# Shaping a minibinder against phosphoglycolate phosphatase

The target is a bacterial phosphoglycolate phosphatase.

Target sequence: MRAAAGGRAEPLRAVTAPYRGIVFDLDDTLVDTRATREYRDRREWRKAVAAIDRTRIFDGITELLAALARREVPWAIVTTSVSYYAEAVLEHYGLHPRRLVAYHDARPPKPHPRGVLLALEALDLPASEVVGVGNAVTDQVAYRRAEVLALAASWSPDLEGGDWDGELADPAGLLEYVAPS

Starting binder: MEKHFKKLDKIQDKLDKLLKEVRDLVRKIVGEELNETFETVDQLFDRKEYFNQSVFYLKKRVKKEE

This is the structural model for those sequences.
């Protein structure tokens, strides 16, 4: 039952209702970017760009995104990485989000919800109809603060523990949250 | 126009290197404590990344127009 009493929203835990949009983190969620992590941590972004060919898209992501396109499910990216690095990653793997929210697009950064809120605006969807996927605690907190369901990307080798609403064993599991094609 | 972009690449490399040296030295001086000077270094990095970003998009725009 949807909780209308007291003006409180339903708990963020997933139910059987299909969601209509998705927000992803980029690094270590869609793409295994551990090869650029040292450069990103040092804010050596031009070196991070030069190392993109040593990154690897996670198994199942390409297939997932193709399925989302066929189902006309829009998705966005919220990242703390700078835009030209993030765009170079997207170009390298042929990824086409409805919106990329990068470092300079939304301040303060995650765990502040501002970037997620901008993604929701770009998706033109309410938080209750969107699923968030990430691997870091800052992702989980940002999604929760935006009232977006927060799912853990368990395929990520750098998955951090947190109060996730659920876990995805592999990318294909996300399709159970959205309408079938 | 490609000669000018190659010169910009070299300048961007030098700028990145200089700011890294500044950050490393200031960090050695102030340590991990909250410090006004180190916050100014963070602001320099933010502006440098805006500049690098603007050059990246400038290159893309010029390339499309060719």
């Amino acid at each position: 039952m949807r909780a209308a009493a007291g003006g409180r929203a339903e708990p963020l835990r997933a139910v059987t209702a299909p969601y209509r949009g998705i927000v992803f983190d980029l690094d270590d969620t869609l793409v295994d970017t551990r090869a650029t992590r040292e450069y990103r941590d040092r804010r050596e972004w031009r070196k991070a760009v030069a190392a993109i060919d040593r990154t690897r898209i996670f198994d199942g992501i390409t297939e997932l995104l193709a399925a989302l396109a066929r189902r006309e499910v829009p998705w966005a990216i919220v990242t703390t990485s700078v835009s030209y690095y993030a765009e170079a990653v997207l170009e390298h793997y042929g990824l086409h989000p409805r919106r990329l929210v990068a470092y300079h697009d939304a301040r303060p950064p995650k765990p502040h919800p501002r970037g997620v809120l901008l993604a929701l605006e770009a998706l033109d969807l309410p938080a209750s109809e969107v699923v968030g996927v990430g691997n870091a605690v800052t992702d989980q907190v940002a999604y929760r603060r935006a009232e977006v369901l927060a799912l853990a990307a368990s395929w990520s080798p750098d998955l951090e523990g947190g109060d996730w609403d659920g876990e995805l064993a592999d990318p294909a599991g996300l399709l159970e949250y959205v309408a079938p094609s | 126009m490609e000669k000018h972009f190659k010169k910009l690449d070299k300048i961007q490399d030098k700028l990145d290197k200089l700011l890294k040296e500044v950050r490393d030295l200031v960090r050695k001086i102030v340590g991990e404590e909250l410090n006004e000077t180190f916050e100014t270094v963070d602001q320099l990095f933010d502006r440098k990344e805006y500049f690098n970003q603007s050059v990246f998009y400038l290159k893309k725009r010029v390339k499309k127009e060719e």

All structures and outcomes here are computed, with designs judged by predicted interface scores rather than measured affinities.

## Helix 2 and the surface around target Tyr84

Step 1 makes F56W in the binder's second helix, where Phe56 rests against target Tyr84. The variant is superior by the score and becomes the reference, the design that later mutations build on until another beats it. Trp56 keeps the Tyr84 contact and also reaches target Val49 and Ala88, so its larger ring probably covers more of this nonpolar patch.

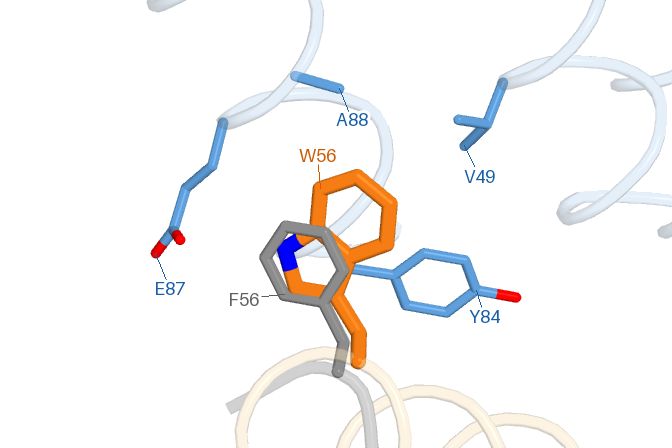
F56W beside target Val49, Tyr84, Glu87 and Ala88, with the old side chain in gray, the new one in orange and target residues in blue. Throughout, dashed lines are the polar contacts of just the one model drawn; the description keeps to bonds found in a majority of the models.

Step 2 combines D9E, L34E, K48L and Q53E. Asp9 holds target Arg46, Lys48 hydrogen-bonds to the backbone of target Arg43, and Gln53 meets target Ser83 and Tyr84. Leu34, in the binder's loop, has no stable contact. This design is predicted to bind more weakly and is dropped. It cannot be placed reliably on the target, leaving the cause unclear.

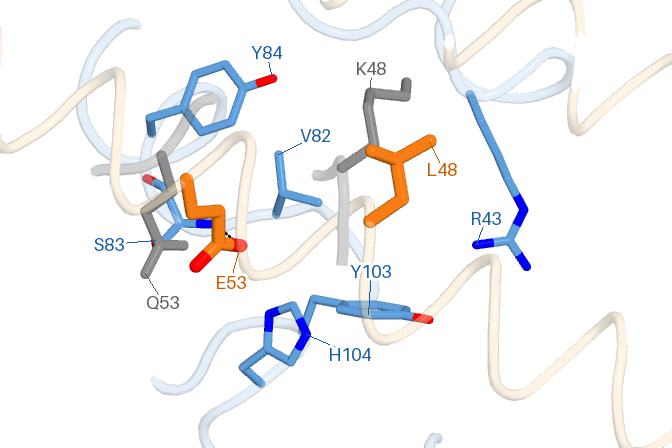
Q53E and K48L near target Arg43, Ser83 and Tyr84.

Step 3 tries K48E, E49F and Y57L. Besides Lys48's backbone bond, these affect Glu49's salt bridge to target Arg43 and hydrogen bond to target Trp45, and Tyr57's hydrogen bonds to target Ser83 and Glu87. By the score, the result is far inferior, and no dependable binding mode emerges. Neither phenylalanine nor leucine can make those side-chain bonds, a plausible cost.

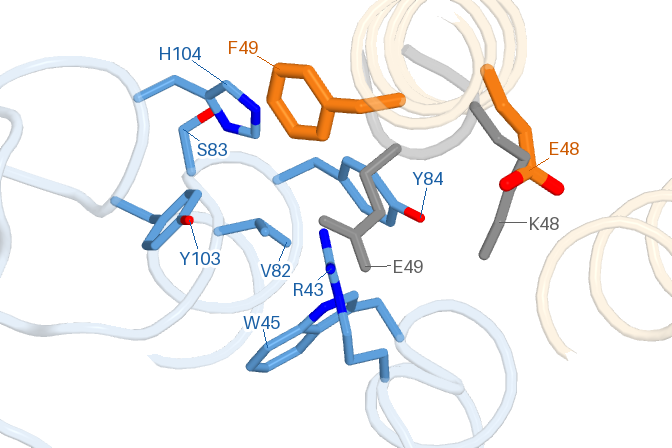
E49F and K48E with target Arg43, Trp45 and Val82.

In step 4, K48E returns with D42E and Q53R. Asp42 pairs with target Arg43, Lys48 bonds to that arginine's backbone, and Gln53 touches target Ser83 and Tyr84. The prediction is tighter binding, making this the new reference. Glu42 keeps the salt bridge, Glu48 has no lasting partner, and Arg53 stays against Tyr84 while pairing with target Asp105. Binder Glu49 also gains a hydrogen bond to target His104. Added negative charge may suit this arginine-rich surface, though no mutation can be credited alone.

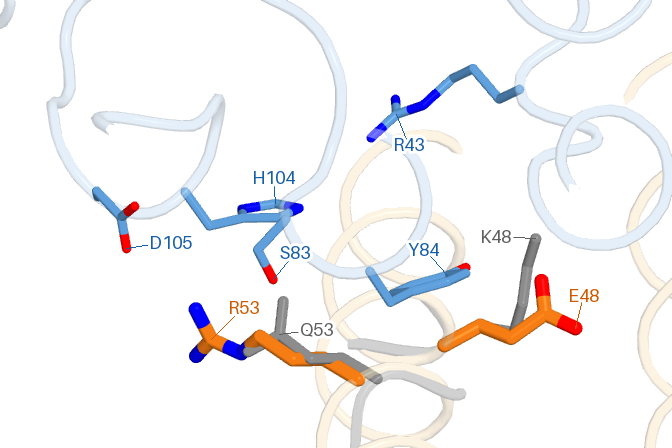
Q53R and K48E near target Arg43, Tyr84 and Asp105.

## Target Arg46, Arg43 and Glu87

Step 5 introduces Q12L, D13N, D16F and Y57I. In helix 1, Gln12 leans on target Arg46 while Asp13 and Asp16 form salt bridges with it. In helix 2, Tyr57 bonds to target Glu87. Predicted binding is much weaker, with no trustworthy placement, so the reference stands. Stripping the acids from around Arg46 probably hurts, as may losing the tyrosine hydroxyl.

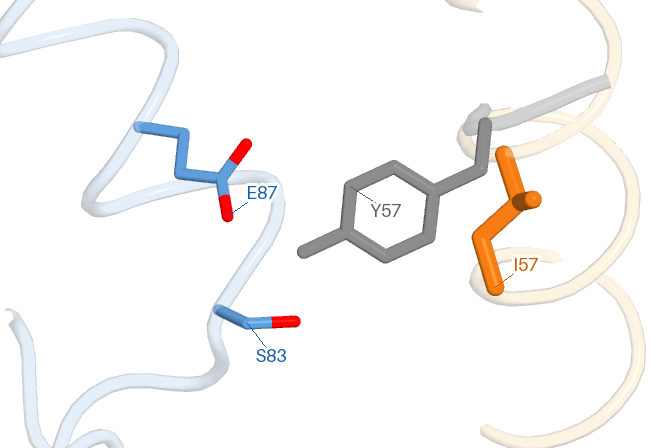
Y57I, with the variant laid onto the earlier pose, beside target Ser83 and Glu87.

Step 6 makes D9P, D13G, R53E and Y57Q. Asp9 and Asp13 engage target Arg46, Arg53 pairs with target Asp105, and Tyr57 contacts target Glu87. The variant is far inferior by the score, and its position on the target is uncertain. Proline and glycine tend to destabilize helices, and Glu53 could repel Asp105.

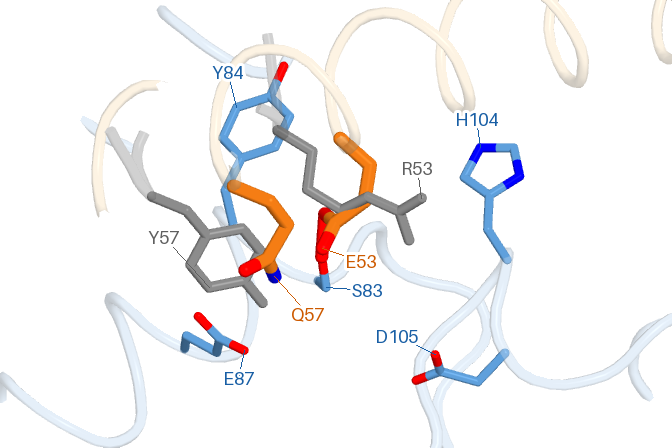
R53E and Y57Q near target Tyr84, Glu87 and Asp105.

Step 7 changes helix 2 with E42W, F45D, E49W and W56K. Glu42, Phe45 and Glu49 all meet target Arg43, while Trp56 covers target Tyr84. This version is expected to bind far more weakly and finds no convincing orientation. Exchanging acids for rings and rings for charges likely spoils the chemical match at both sites.

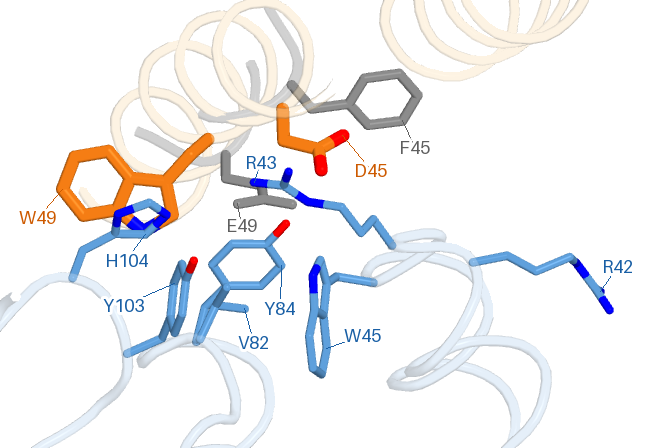
E49W and F45D, with the variant laid onto the earlier pose, near target Arg43, Trp45 and His104.

## The binder's body and its contact face

Step 8 brings V22M and L25E in helix 1 and F38K in helix 2, all at positions without a persistent target contact. The score rates it far inferior. The new residues stay off the target too, yet binder Glu49 loses its bond to target His104 and binder Arg53 its bridge to target Asp105. Placing charges at hydrophobic positions may disturb how the helices fit together.

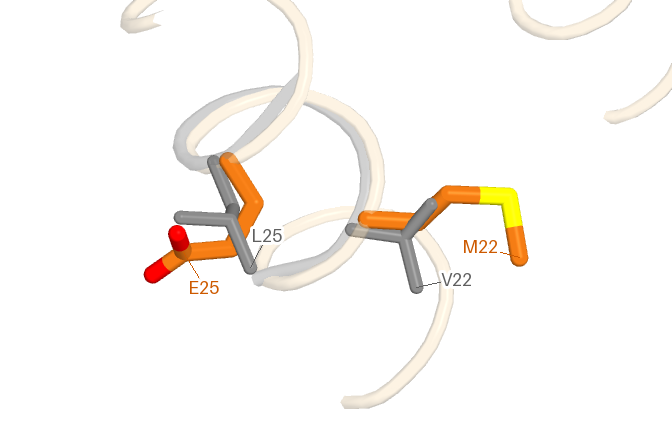
V22M and L25E, with no target residue close enough to draw.

Step 9 applies Q12M, E49L and Y57M. Gln12 lies against target Arg46, Glu49 bonds to target Arg43, Trp45 and His104, and Tyr57 bonds to target Glu87. Much weaker binding is predicted, and the complex has no reliable arrangement. As in step 3, nonpolar side chains at binder positions 49 and 57 presumably leave polar partners unsatisfied.

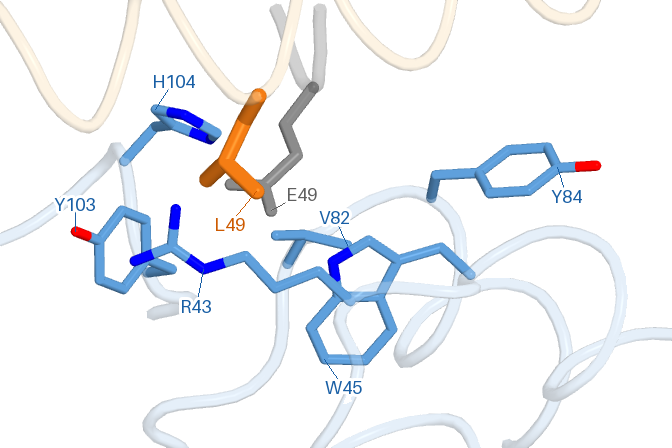
E49L among target Arg43, Trp45, Val82 and His104.

Step 10 tests D9Q, F45Y, W56R and K60H. The outgoing residues contact target Arg46, Arg43, Tyr84 and Glu91, respectively. The design comes out far inferior by the score, without a credible docking geometry. Arginine may be a poor substitute for tryptophan on the nonpolar patch, and the mostly neutral histidine is unlikely to keep Lys60's salt bridge.

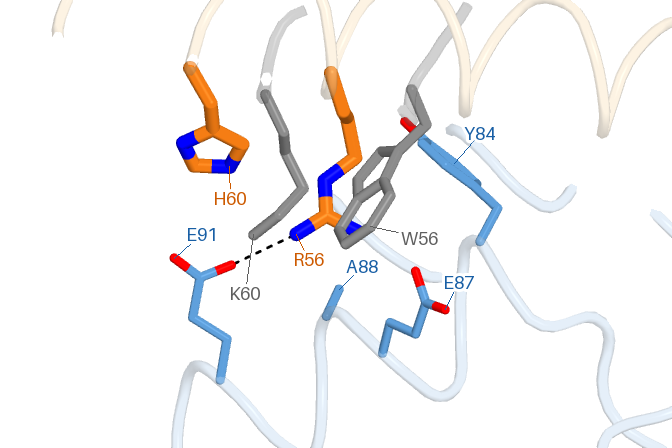
W56R and K60H near target Tyr84, Ala88 and Glu91.

Step 11 joins V30G at the end of helix 1, E33D in the loop, and F38K and R47M in helix 2. None of the old residues touches the target consistently. This variant is predicted to bind more tightly and takes over as the reference. Its new side chains also stay clear, but binder Glu42 gains a hydrogen bond to target Tyr103 and binder Trp56 regains target Val49, while some other contacts fade. The effect is probably indirect. Since F38K is tolerated here, it is unlikely to explain step 8 alone.

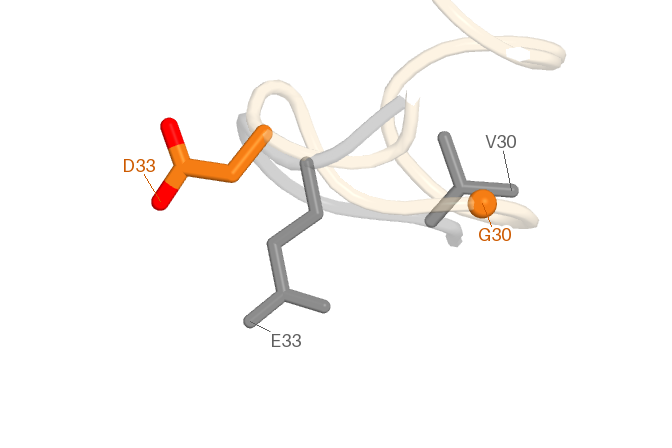
V30G and E33D, with the old binder laid onto the new pose and no target residue close enough to draw.

## The polar network around target Arg43 and His104

Step 12 makes F45N, E49K and Y57R. Phe45 rests on target Arg43, Glu49 forms a salt bridge with it, and Tyr57 bonds to target Ser83 and Glu87. Modelled binding is far weaker, and the placement is unresolved. Lys49 would bring a positive charge up against Arg43, one likely contributor.

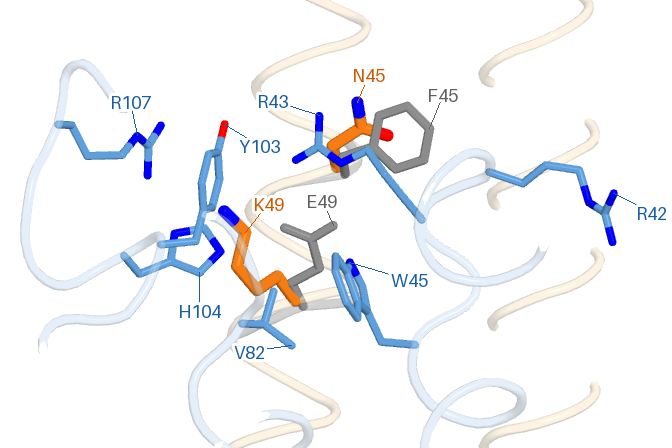
E49K and F45N, with the variant laid onto the earlier pose, near target Arg43, Trp45 and His104.

Step 13 combines D16Q, E42D, R53K and K60Q. Asp16 pairs with target Arg46, and Glu42 with target Arg43 and Arg107 while bonding to Tyr103. Arg53 sits on target Tyr84, and Lys60 only brushes target Glu87 and Glu91. Mild as the swaps look, the result is far inferior by the score. Gln16 merely grazes Arg46, and the shorter Asp42 keeps its salt bridges but misses Tyr103. Lys53 and Gln60 change little, so the lost charge pairing and reach are reasonable suspects.

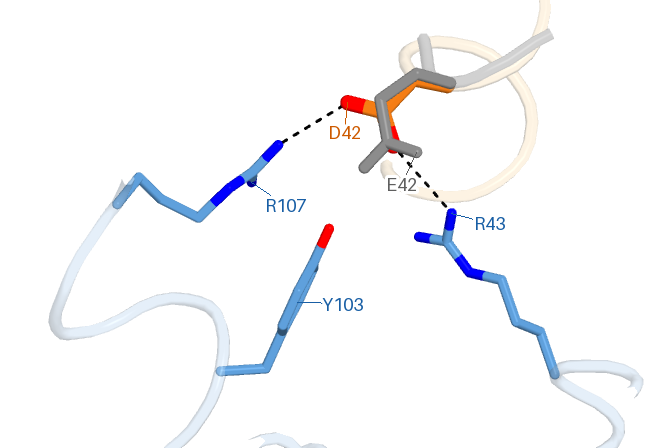
E42D with target Arg43, Tyr103 and Arg107.

Step 14 tries D9N, D13S, E42Y and E49N, replacing acids that hold target Arg46 (Asp9 and Asp13) and Arg43 (Glu42 and Glu49). The variant is predicted to bind much more weakly. Asn9 and Ser13 hardly reach Arg46. Tyr42 lies against target Tyr103, His104 and Arg107, and Asn49 bonds to target Ser83 and the nearby backbone. These neutral contacts apparently cannot make up for the missing salt bridges.

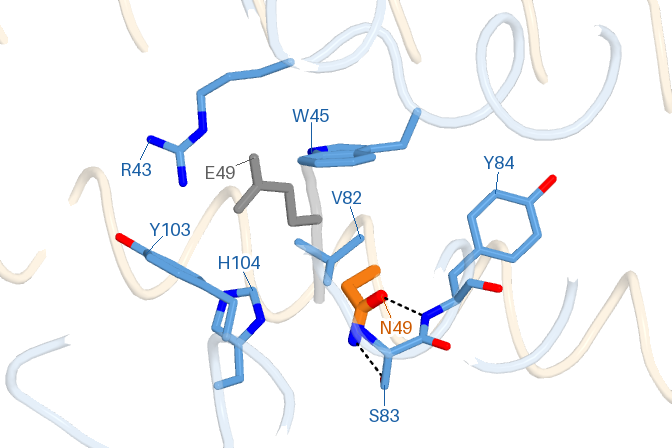
E49N near target Arg43, Val82, Ser83 and His104.

Step 15 makes E49R alone, at the residue bonded to target Arg43, Trp45 and His104. The score puts it far below the reference. Arg49 touches target Val82 and bonds to target Tyr103, but gives up the glutamate's bonds and sets its positive charge beside Arg43. This single change is the clearest sign that the site favors an acid.

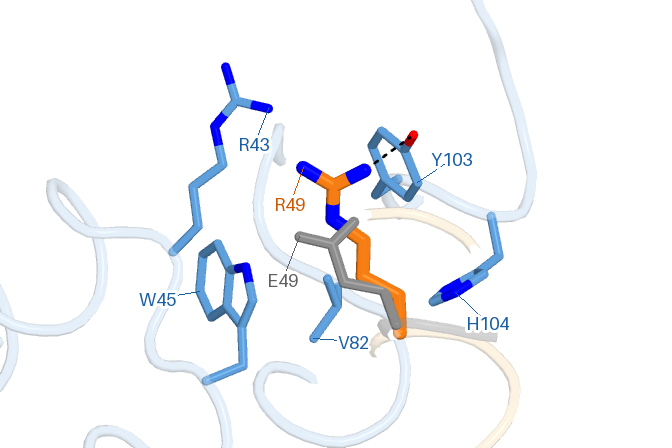
E49R among target Arg43, Trp45, Val82 and Tyr103.

## Beside target Arg46 and Tyr84

Step 16 uses Q12R, D13G and F45M. Gln12 and Asp13 contact target Arg46, and Phe45 lies on target Arg43. Predicted affinity falls sharply. Met45 preserves the Arg43 contact, but Gly13 loses the salt bridge and Arg12 crowds Arg46 with a like charge. The altered charge around Arg46 seems the likeliest cause.

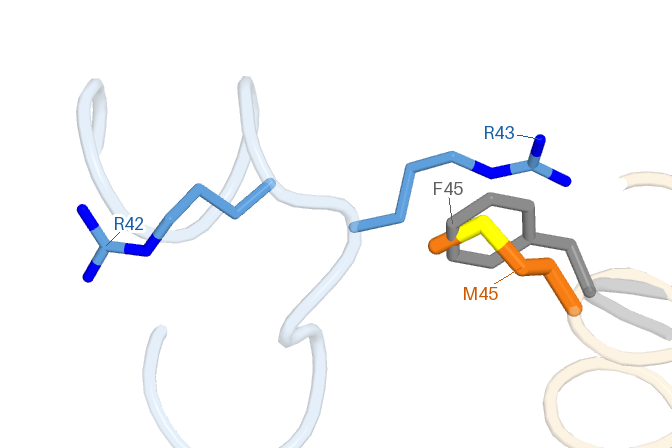
F45M beside target Arg42 and Arg43.

Step 17 makes V22M, L34D, T40I and R53G. Only Arg53 has a regular target contact, against Tyr84. The design is superior by the score and becomes the reference. Gly53 scarcely meets Tyr84, but binder Tyr57 now rests on that ring, and binder Trp56 trades target Val49 for Glu87. Removing the long side chain may let these aromatics settle, though the other mutations could contribute. With V22M also tolerated, L25E becomes the main suspect in step 8.

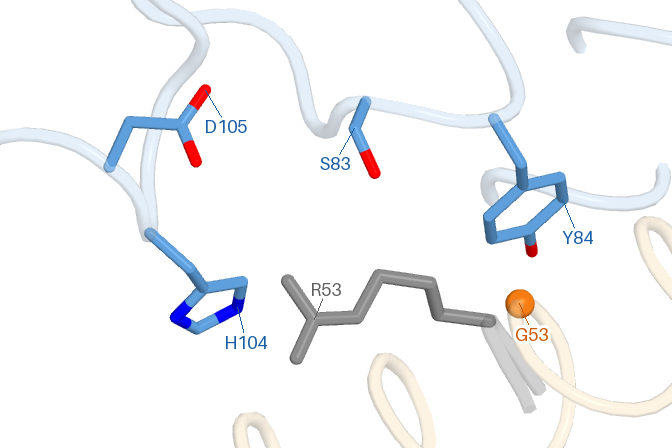
R53G near target Ser83, Tyr84, His104 and Asp105.

## What this target wants

The step 17 design is the best overall, far superior to the start by the score and with a confidently predicted interface. It carries V22M, V30G, E33D, L34D, F38K, T40I, D42E, R47M, K48E, R53G and F56W.

Final binder: MEKHFKKLDKIQDKLDKLLKEMRDLVRKIGGEDDNETKEIVEQLFDMEEYFNGSVWYLKKRVKKEE

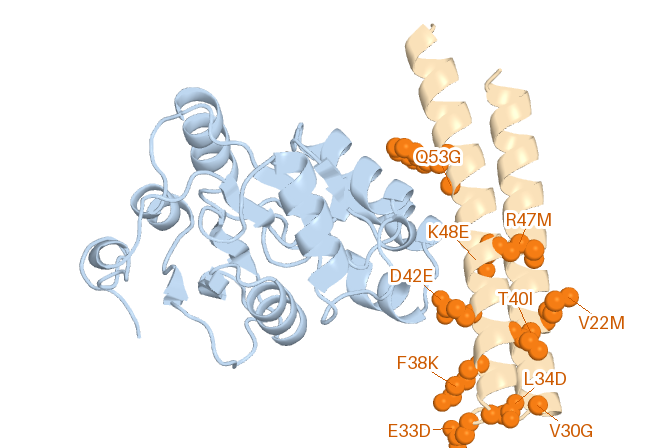
The final complex, with the target in pale blue, the binder in pale orange and side chains that differ from the start as orange spheres.

The predictions favor acids facing the target's arginines. On helix 1, Asp9, Asp13 and Asp16 surround target Arg46, with neutral Gln12 alongside. On helix 2, Glu42 and Asp46 pair with target Arg43 and Arg107. Glu49 has the firmest support, linking target Arg43, Trp45 and His104, and every variant replacing it is far inferior.

Aromatic side chains are favored around this network: Phe45 on target Arg43, Tyr50 on target His104, and Trp56 over target Tyr84 and Ala88. Tyr57 offers both a ring for Tyr84 and a hydroxyl for target Ser83 and Glu87, with binder Lys60 also pairing with Glu87. Binder position 53 can do without a side chain.

The predictions argue against neutralizing the acids, placing positive charges near target Arg43 or Arg46, and replacing Trp56 or Tyr57 with nonaromatic residues. More tentatively, they favor keeping binder Leu25 hydrophobic. Only F56W and E49R are tested alone, so the other preferences are inferred from contacts and combined mutations.